Scientist: The target is a DUF1905 domain-containing protein from Alphaproteobacteria.

Target sequence: MRHSDPMAQFRFEAKVIYWRGPSPFFFVPIPLQHSEEIRRISKVVTYGWGMIPVEAVIGGVVFSTSLFPKNETYLLPLKTNVRRKINVTADDTVSVDMTVHSGAPK

Starting minibinder: MSREEVLAALADPEFSDVDDLAEAASRNGMAIPEGNPFFAFFRTGDLTRPLTPAEERAARRAWREFKRELRRRLQ

In silico complex, binder last:
Amino acid sequence: MRHSDPMAQFRFEAKVIYWRGPSPFFFVPIPLQHSEEIRRISKVVTYGWGMIPVEAVIGGVVFSTSLFPKNETYLLPLKTNVRRKINVTADDTVSVDMTVHSGAPK
Amino acid sequence: MSREEVLAALADPEFSDVDDLAEAASRNGMAIPEGNPFFAFFRTGDLTRPLTPAEERAARRAWREFKRELRRRLQ
């Protein structure tokens, strides 16, 4: 099923963050400027909990995920298989192409 | 992720792709986890430091409770 109408598209670079919580997690922080734009459309696109469904491309790898709200910004989780394919870890800088789609789940 | 893939992920203690589990939870009608300490940490916590032992215990408990509820809804 393809998405027919993107609500917003973003391209940016950011440094990968590692967090050892109850498990190891890796995130890409969304720049504040882009986070402000995402927050303005969030109630139209969120599937709840303030989380934003996106499609991302990093290192040529396409994947879907959901942004987690963090203070005034968002965090993009890096899935394990994506991280391994593009061979990135904490403190590496990545280029991200990200699309926010209309049509929240449910 | 399919139902079977989610169940396999829930059985794997090393599975850490939290976005996949959160999306599965939402699709299965789980309540917003605003009172869940693990998800509250993402909203306001300090990601640059390790958790204290008390914070880790709370986050581990909350993470287990979230996964248990999702498994219940899928079965």

All structures and binding outcomes here are computed predictions, untested by experiment.

Binder A31, in a loop, only grazes target W49. What does A31->W do?

Colleague: Predicted binding is essentially unchanged, although the tryptophan rests against target G48 and W49. The starting design remains our template.

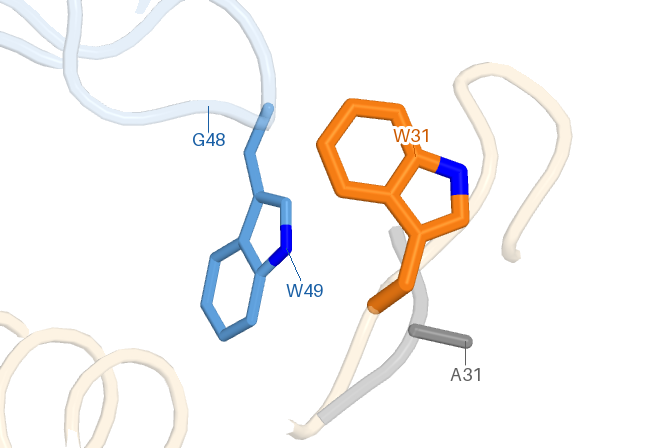
A31->W beside target G48 and W49, with the old side chain gray, the new one orange and target residues blue. Only one of the repeated predictions is pictured each time, with dashes for its possible hydrogen bonds; the text goes by what most predictions agree on, which may be fewer bonds.

Scientist: E23, in binder helix 2, lies against target Y47. What about E23->N?

Colleague: It is predicted to bind about as well. Asparagine still meets Y47, suggesting that this contact needs no charge.

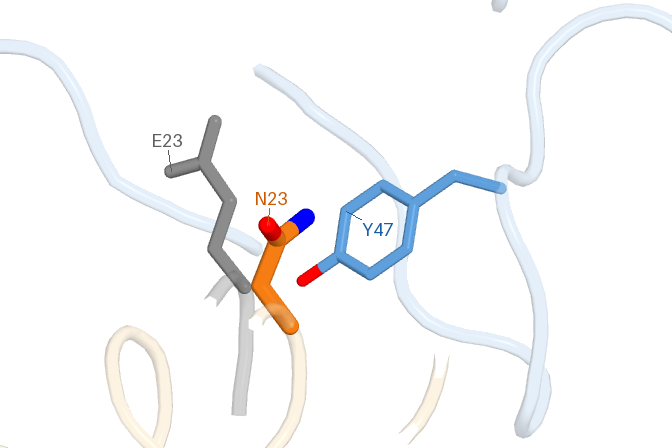
E23->N beside target Y47.

Scientist: And P33->V, where the binder's loop proline contacts target W49?

Colleague: Predicted binding holds level, even though valine makes no lasting contact with the target.

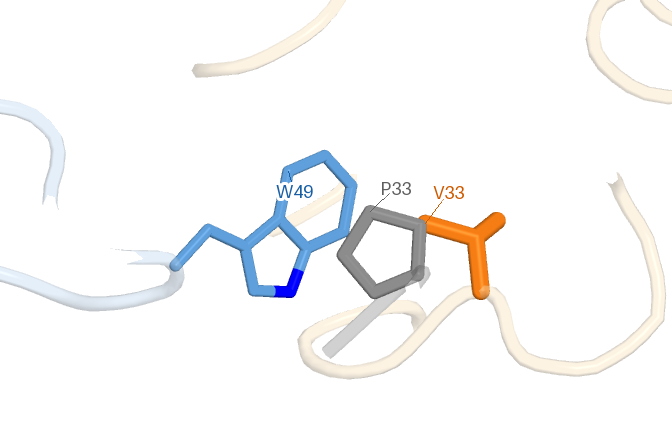
P33->V with target W49.

Scientist: Binder S26, in helix 2, touches target Y47 and hydrogen-bonds to its backbone. How does S26->I fare?

Colleague: It is predicted to boost binding, and this variant becomes the template. Isoleucine gives up the hydrogen bond but spans target Y47, G48 and W49. Covering that aromatic patch with a nonpolar side chain probably outweighs the loss.

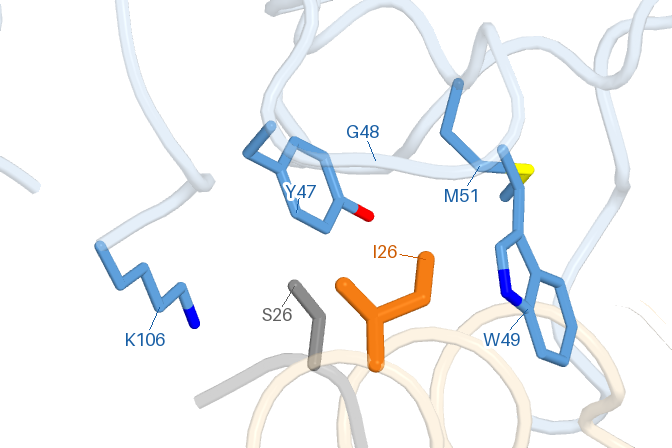
S26->I among target Y47, G48, W49 and M51.

Scientist: F41, in binder helix 3, leans on target W19. What happens with F41->A?

Colleague: Predicted binding is about the same. Alanine loses the contact, so this ring seems dispensable, perhaps because other binder residues also cover W19.

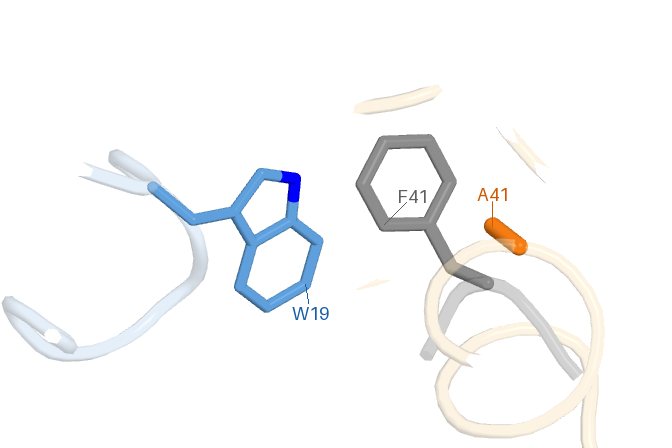
F41->A beside target W19.

Scientist: Suppose that same F41 changes by F41->I, along with F39->E, where the binder's phenylalanine brushes target W49?

Colleague: There is little change in predicted binding. Isoleucine contacts target W19 and its backbone hydrogen-bonds to target K70, while the glutamate finds no steady partner.

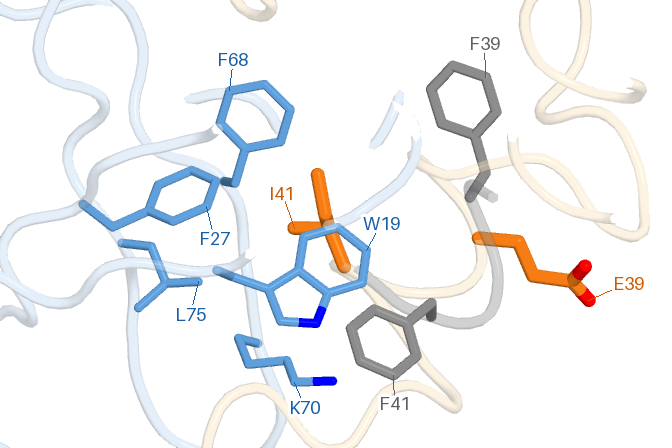
F41->I and F39->E near target W19, F27, F68 and K70, with the old binder laid onto the new pose.

Scientist: Binder loop residue P13 skims target S23. What does P13->Y give?

Colleague: A poorer predicted binder. Tyrosine makes no stable contact, and despite some gains elsewhere, binder S16 loses target F25, while binder D17 loses target K79 and the T80 backbone. Proline's rigidity may help position this loop.

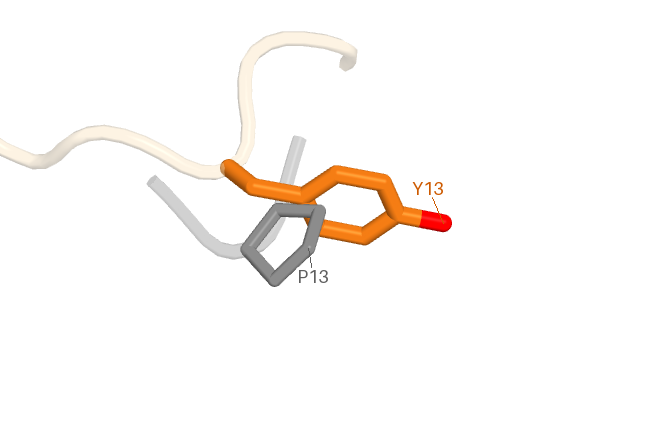
P13->Y, with no target residue close enough to draw.

Scientist: In the binder, loop residue I32 sits against target W49, and A59 in helix 4 hardly reaches target P22. What about I32->D with A59->V?

Colleague: Predicted binding is improved, and both edits join the template. Aspartate still lies against W49, valine now rests on P22, and the backbone of binder P13 gains a hydrogen bond to target S23. Valine may fill a small nonpolar gap, but neither edit appears alone, so the credit is uncertain.

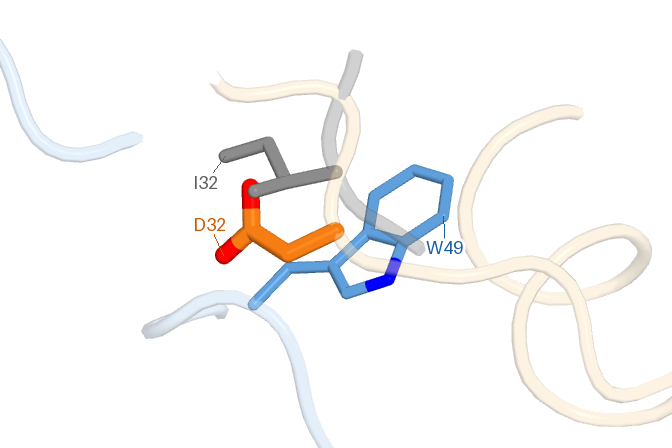
I32->D beside target W49.

Scientist: Then take that D32 on target W49, and binder R27, which lightly touches target P105 from helix 2. How do D32->S and R27->E do?

Colleague: Together they are predicted to diminish binding. Glutamate has no steady contact, serine only grazes W49, and binder F66 loses W49 too. Thinner coverage of that ring could be responsible, as could the charge reversal.

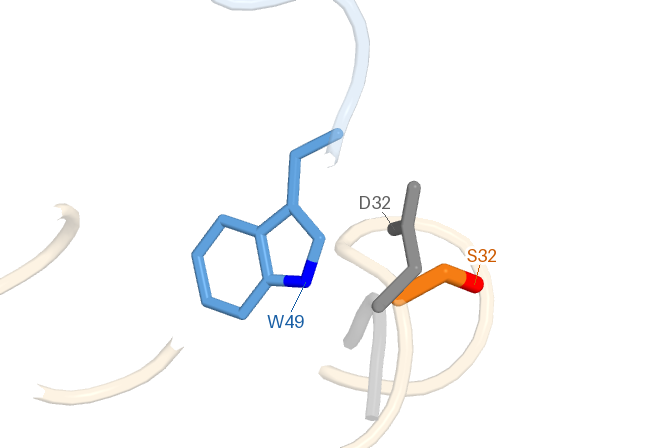
D32->S beside target W49.

Scientist: Binder A25, in helix 2, meets target W49, and binder F38, in helix 3, meets target W19, P22 and F25. What follows from A25->L plus F38->Y?

Colleague: This variant is predicted to bind far worse. Leucine keeps W49, but tyrosine loses W19, and the backbones of binder F41 and F42 lose their hydrogen bonds to target K70. Either the added bulk or the new hydroxyl may disturb a close fit.

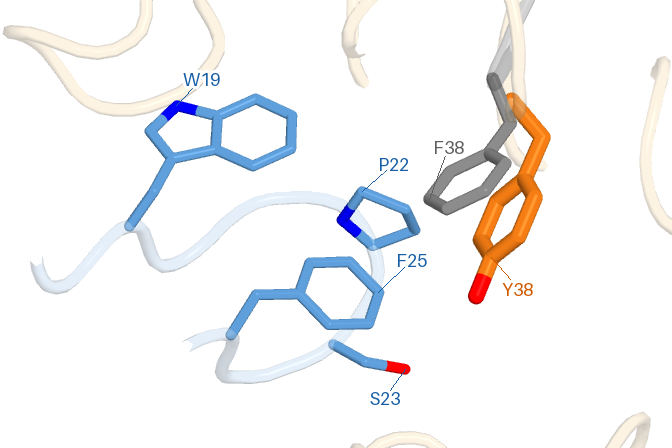
F38->Y among target W19, P22, S23 and F25.

Scientist: F42, in binder helix 3, nestles among target W19, F27 and F68, its backbone bonded to target K70. What about F42->L with A31->P, at the edge of target W49?

Colleague: That is a far better predicted binder, and it becomes the template. Leucine keeps all those contacts, and proline still only brushes W49. Binder V18 and L47 now reach target F27, and binder V59 reaches target W19. The smaller leucine may let its neighbors settle closer, and proline may stiffen its loop, but their effects cannot be separated.

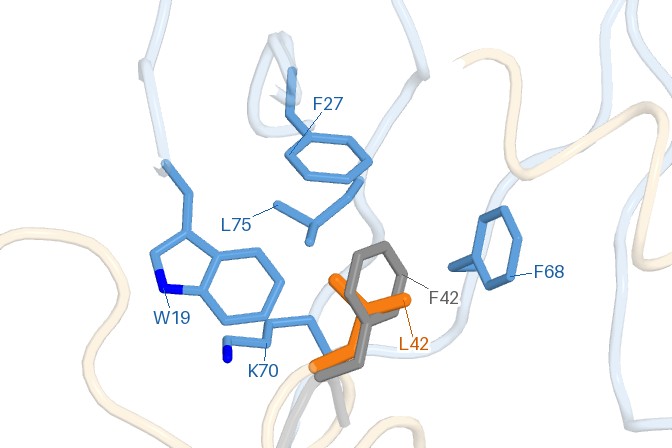
F42->L among target W19, F27, F68, K70 and L75.

Scientist: What if L42->D replaces that leucine among the aromatics, and P13->S replaces the proline whose backbone bonds to target S23?

Colleague: Predicted binding is greatly reduced. The binder shifts position, serine has no stable contact, and aspartate keeps only the backbone bond to target K70. A charge in that hydrophobic pocket is probably costly, though losing the proline may also hurt.

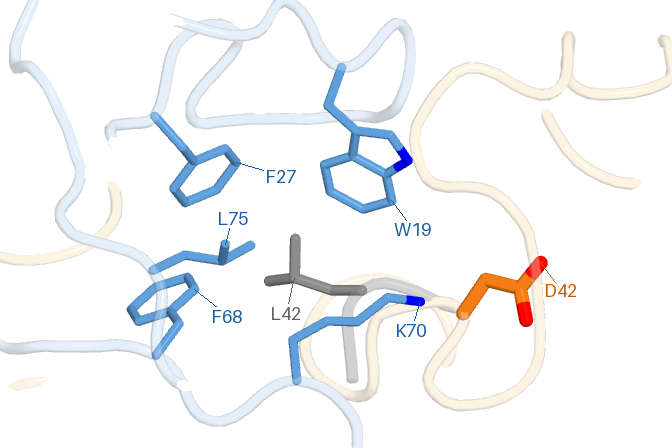
L42->D among target W19, F27, F68, K70 and L75.

Scientist: In the binder's loops, D17 contacts target K79 and hydrogen-bonds to the side chain and backbone of target T80, while L51 grazes target W19. How about D17->Q with L51->E?

Colleague: The pair is predicted to bind worse. Glutamine retains K79 and the T80 side chain but loses the backbone bond, and glutamate hydrogen-bonds to W19. The shorter aspartate may fit T80 better, or a charge beside W19 may be unfavorable.

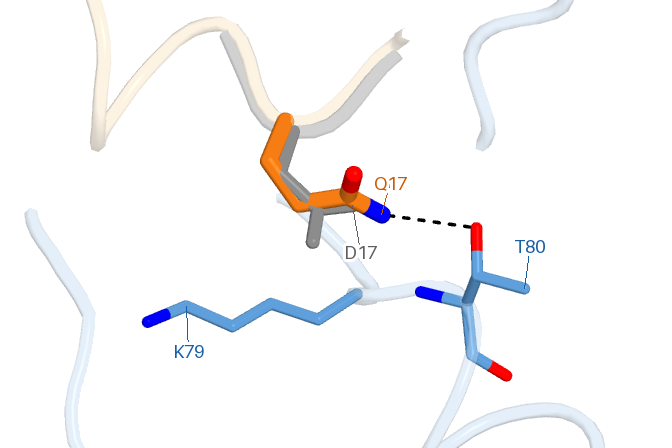
D17->Q beside target K79 and T80.

Scientist: And L51->M at that same edge of target W19, with R27->N, where the binder's arginine skims target A104 and P105?

Colleague: Predicted binding hardly moves. Methionine makes fuller contact with W19, while asparagine makes no lasting contact. The template stays as it is.

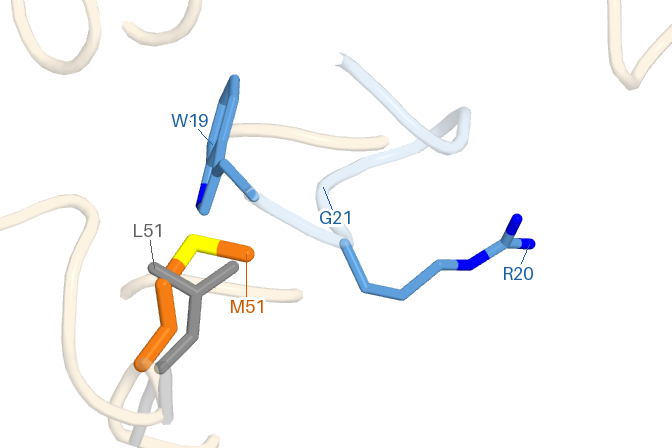
L51->M near target W19, R20 and G21.

Scientist: Binder E23 now touches target Y47 and P105, and binder R43, in helix 3, shares a backbone-to-backbone hydrogen bond with target N71. What do E23->F and R43->N do?

Colleague: They make a much poorer predicted binder. Phenylalanine keeps only Y47. The N71 bond survives, but binder D32 leaves target W49 and binder F41 loses its bond to target K70. These contacts don't reveal which edit is responsible.

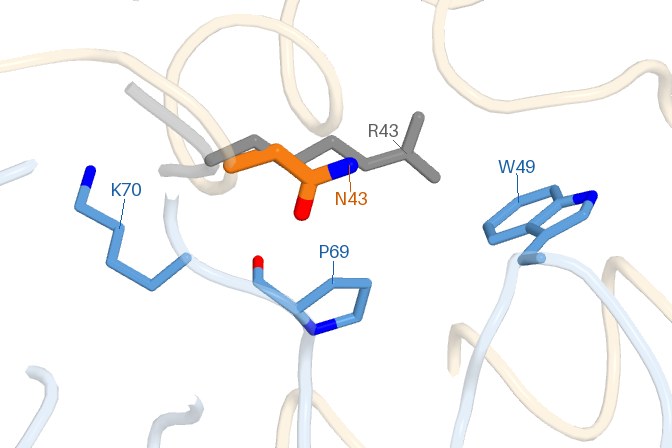
R43->N near target W49, P69 and K70.

Scientist: What about R43->W at that position, with G45->D in the following binder loop, where the glycine backbone bonds to target K70?

Colleague: They are predicted to diminish binding sharply. Both backbone bonds persist, and tryptophan adds contacts with target W49, F68 and P69, including a hydrogen bond to the P69 backbone. Yet binder D32 and F41 suffer the same losses as before. Both variants remove R43, hinting that arginine supports this arrangement, though each carries a second edit.

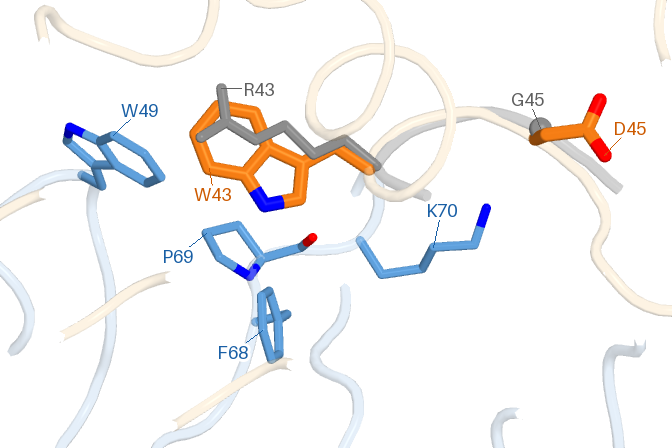
R43->W and G45->D near target W49, F68, P69 and K70.

Scientist: The backbone of binder F15 bonds to target S23, and its loop neighbor S16 contacts target P24, F25 and T80. How do F15->Y and S16->D fare?

Colleague: Predicted binding is roughly unchanged. Tyrosine has no steady contact, but aspartate keeps F25 and makes its own hydrogen bond to S23, which may compensate.

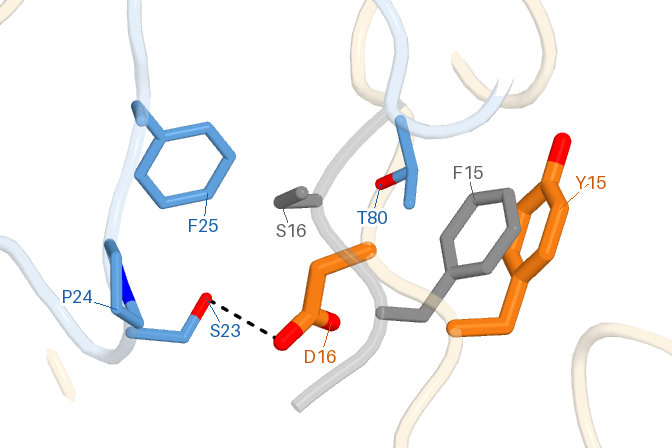
S16->D and F15->Y near target S23, P24, F25 and T80.

Scientist: Binder A11 in helix 1 and A54 in helix 4 have no regular contact with the target. What about A11->D with A54->E?

Colleague: The variant is a comparable predicted binder. Neither new side chain engages the target, which likely explains why the charges are tolerated.

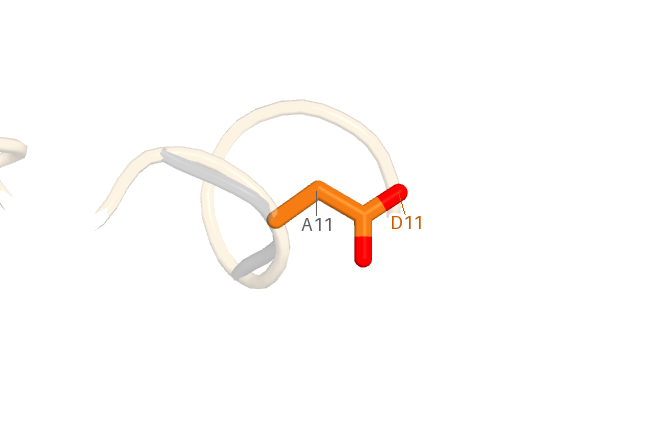
A11->D, with no target residue close enough to draw.

Scientist: Which design is best overall?

Colleague: The template carrying S26->I, A31->P, I32->D, F42->L and A59->V. It is predicted to bind far better than the start, with a confidently modelled interface.

Its sequence: MSREEVLAALADPEFSDVDDLAEAAIRNGMPDPEGNPFFAFLRTGDLTRPLTPAEERAVRRAWREFKRELRRRLQ

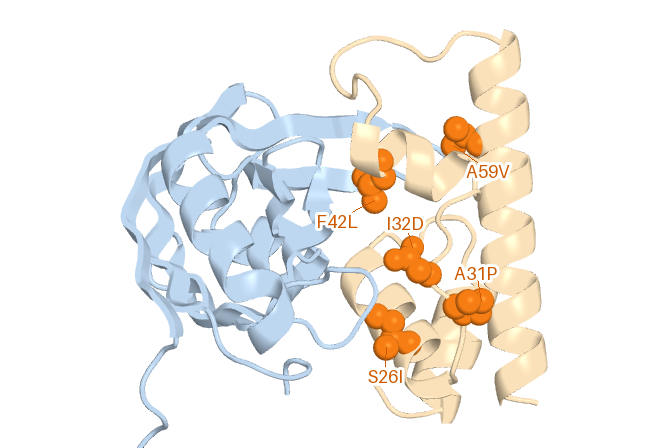
The whole final complex, with the target pale blue, the binder pale orange and side chains that differ from the start as orange spheres.

Scientist: So what does this target want from a binder?

Colleague: The predictions favor well-fitted nonpolar side chains on two aromatic patches. Target W19, F27 and F68 take leucine at binder position 42, supported by binder V18, F38 and L47, with V59 bridging target W19 and P22. Target Y47 and W49 take isoleucine at binder position 26, the only gain traced to a single edit, while binder A25, D32 and F66 help surround W49.

Polar contacts frame these patches. Binder D17, D19 and D20 meet target K79, D17 also bonds to target T80, and the binder backbone at positions 41 to 45 holds target K70 and N71.

The predictions also favor keeping binder P13. With less certainty, because the edits come in pairs, they argue against a charge at binder position 42, enlarging A25 and F38, or replacing D17 or R43. Extra contact alone, as with tryptophan at binder position 31, need not improve predicted binding.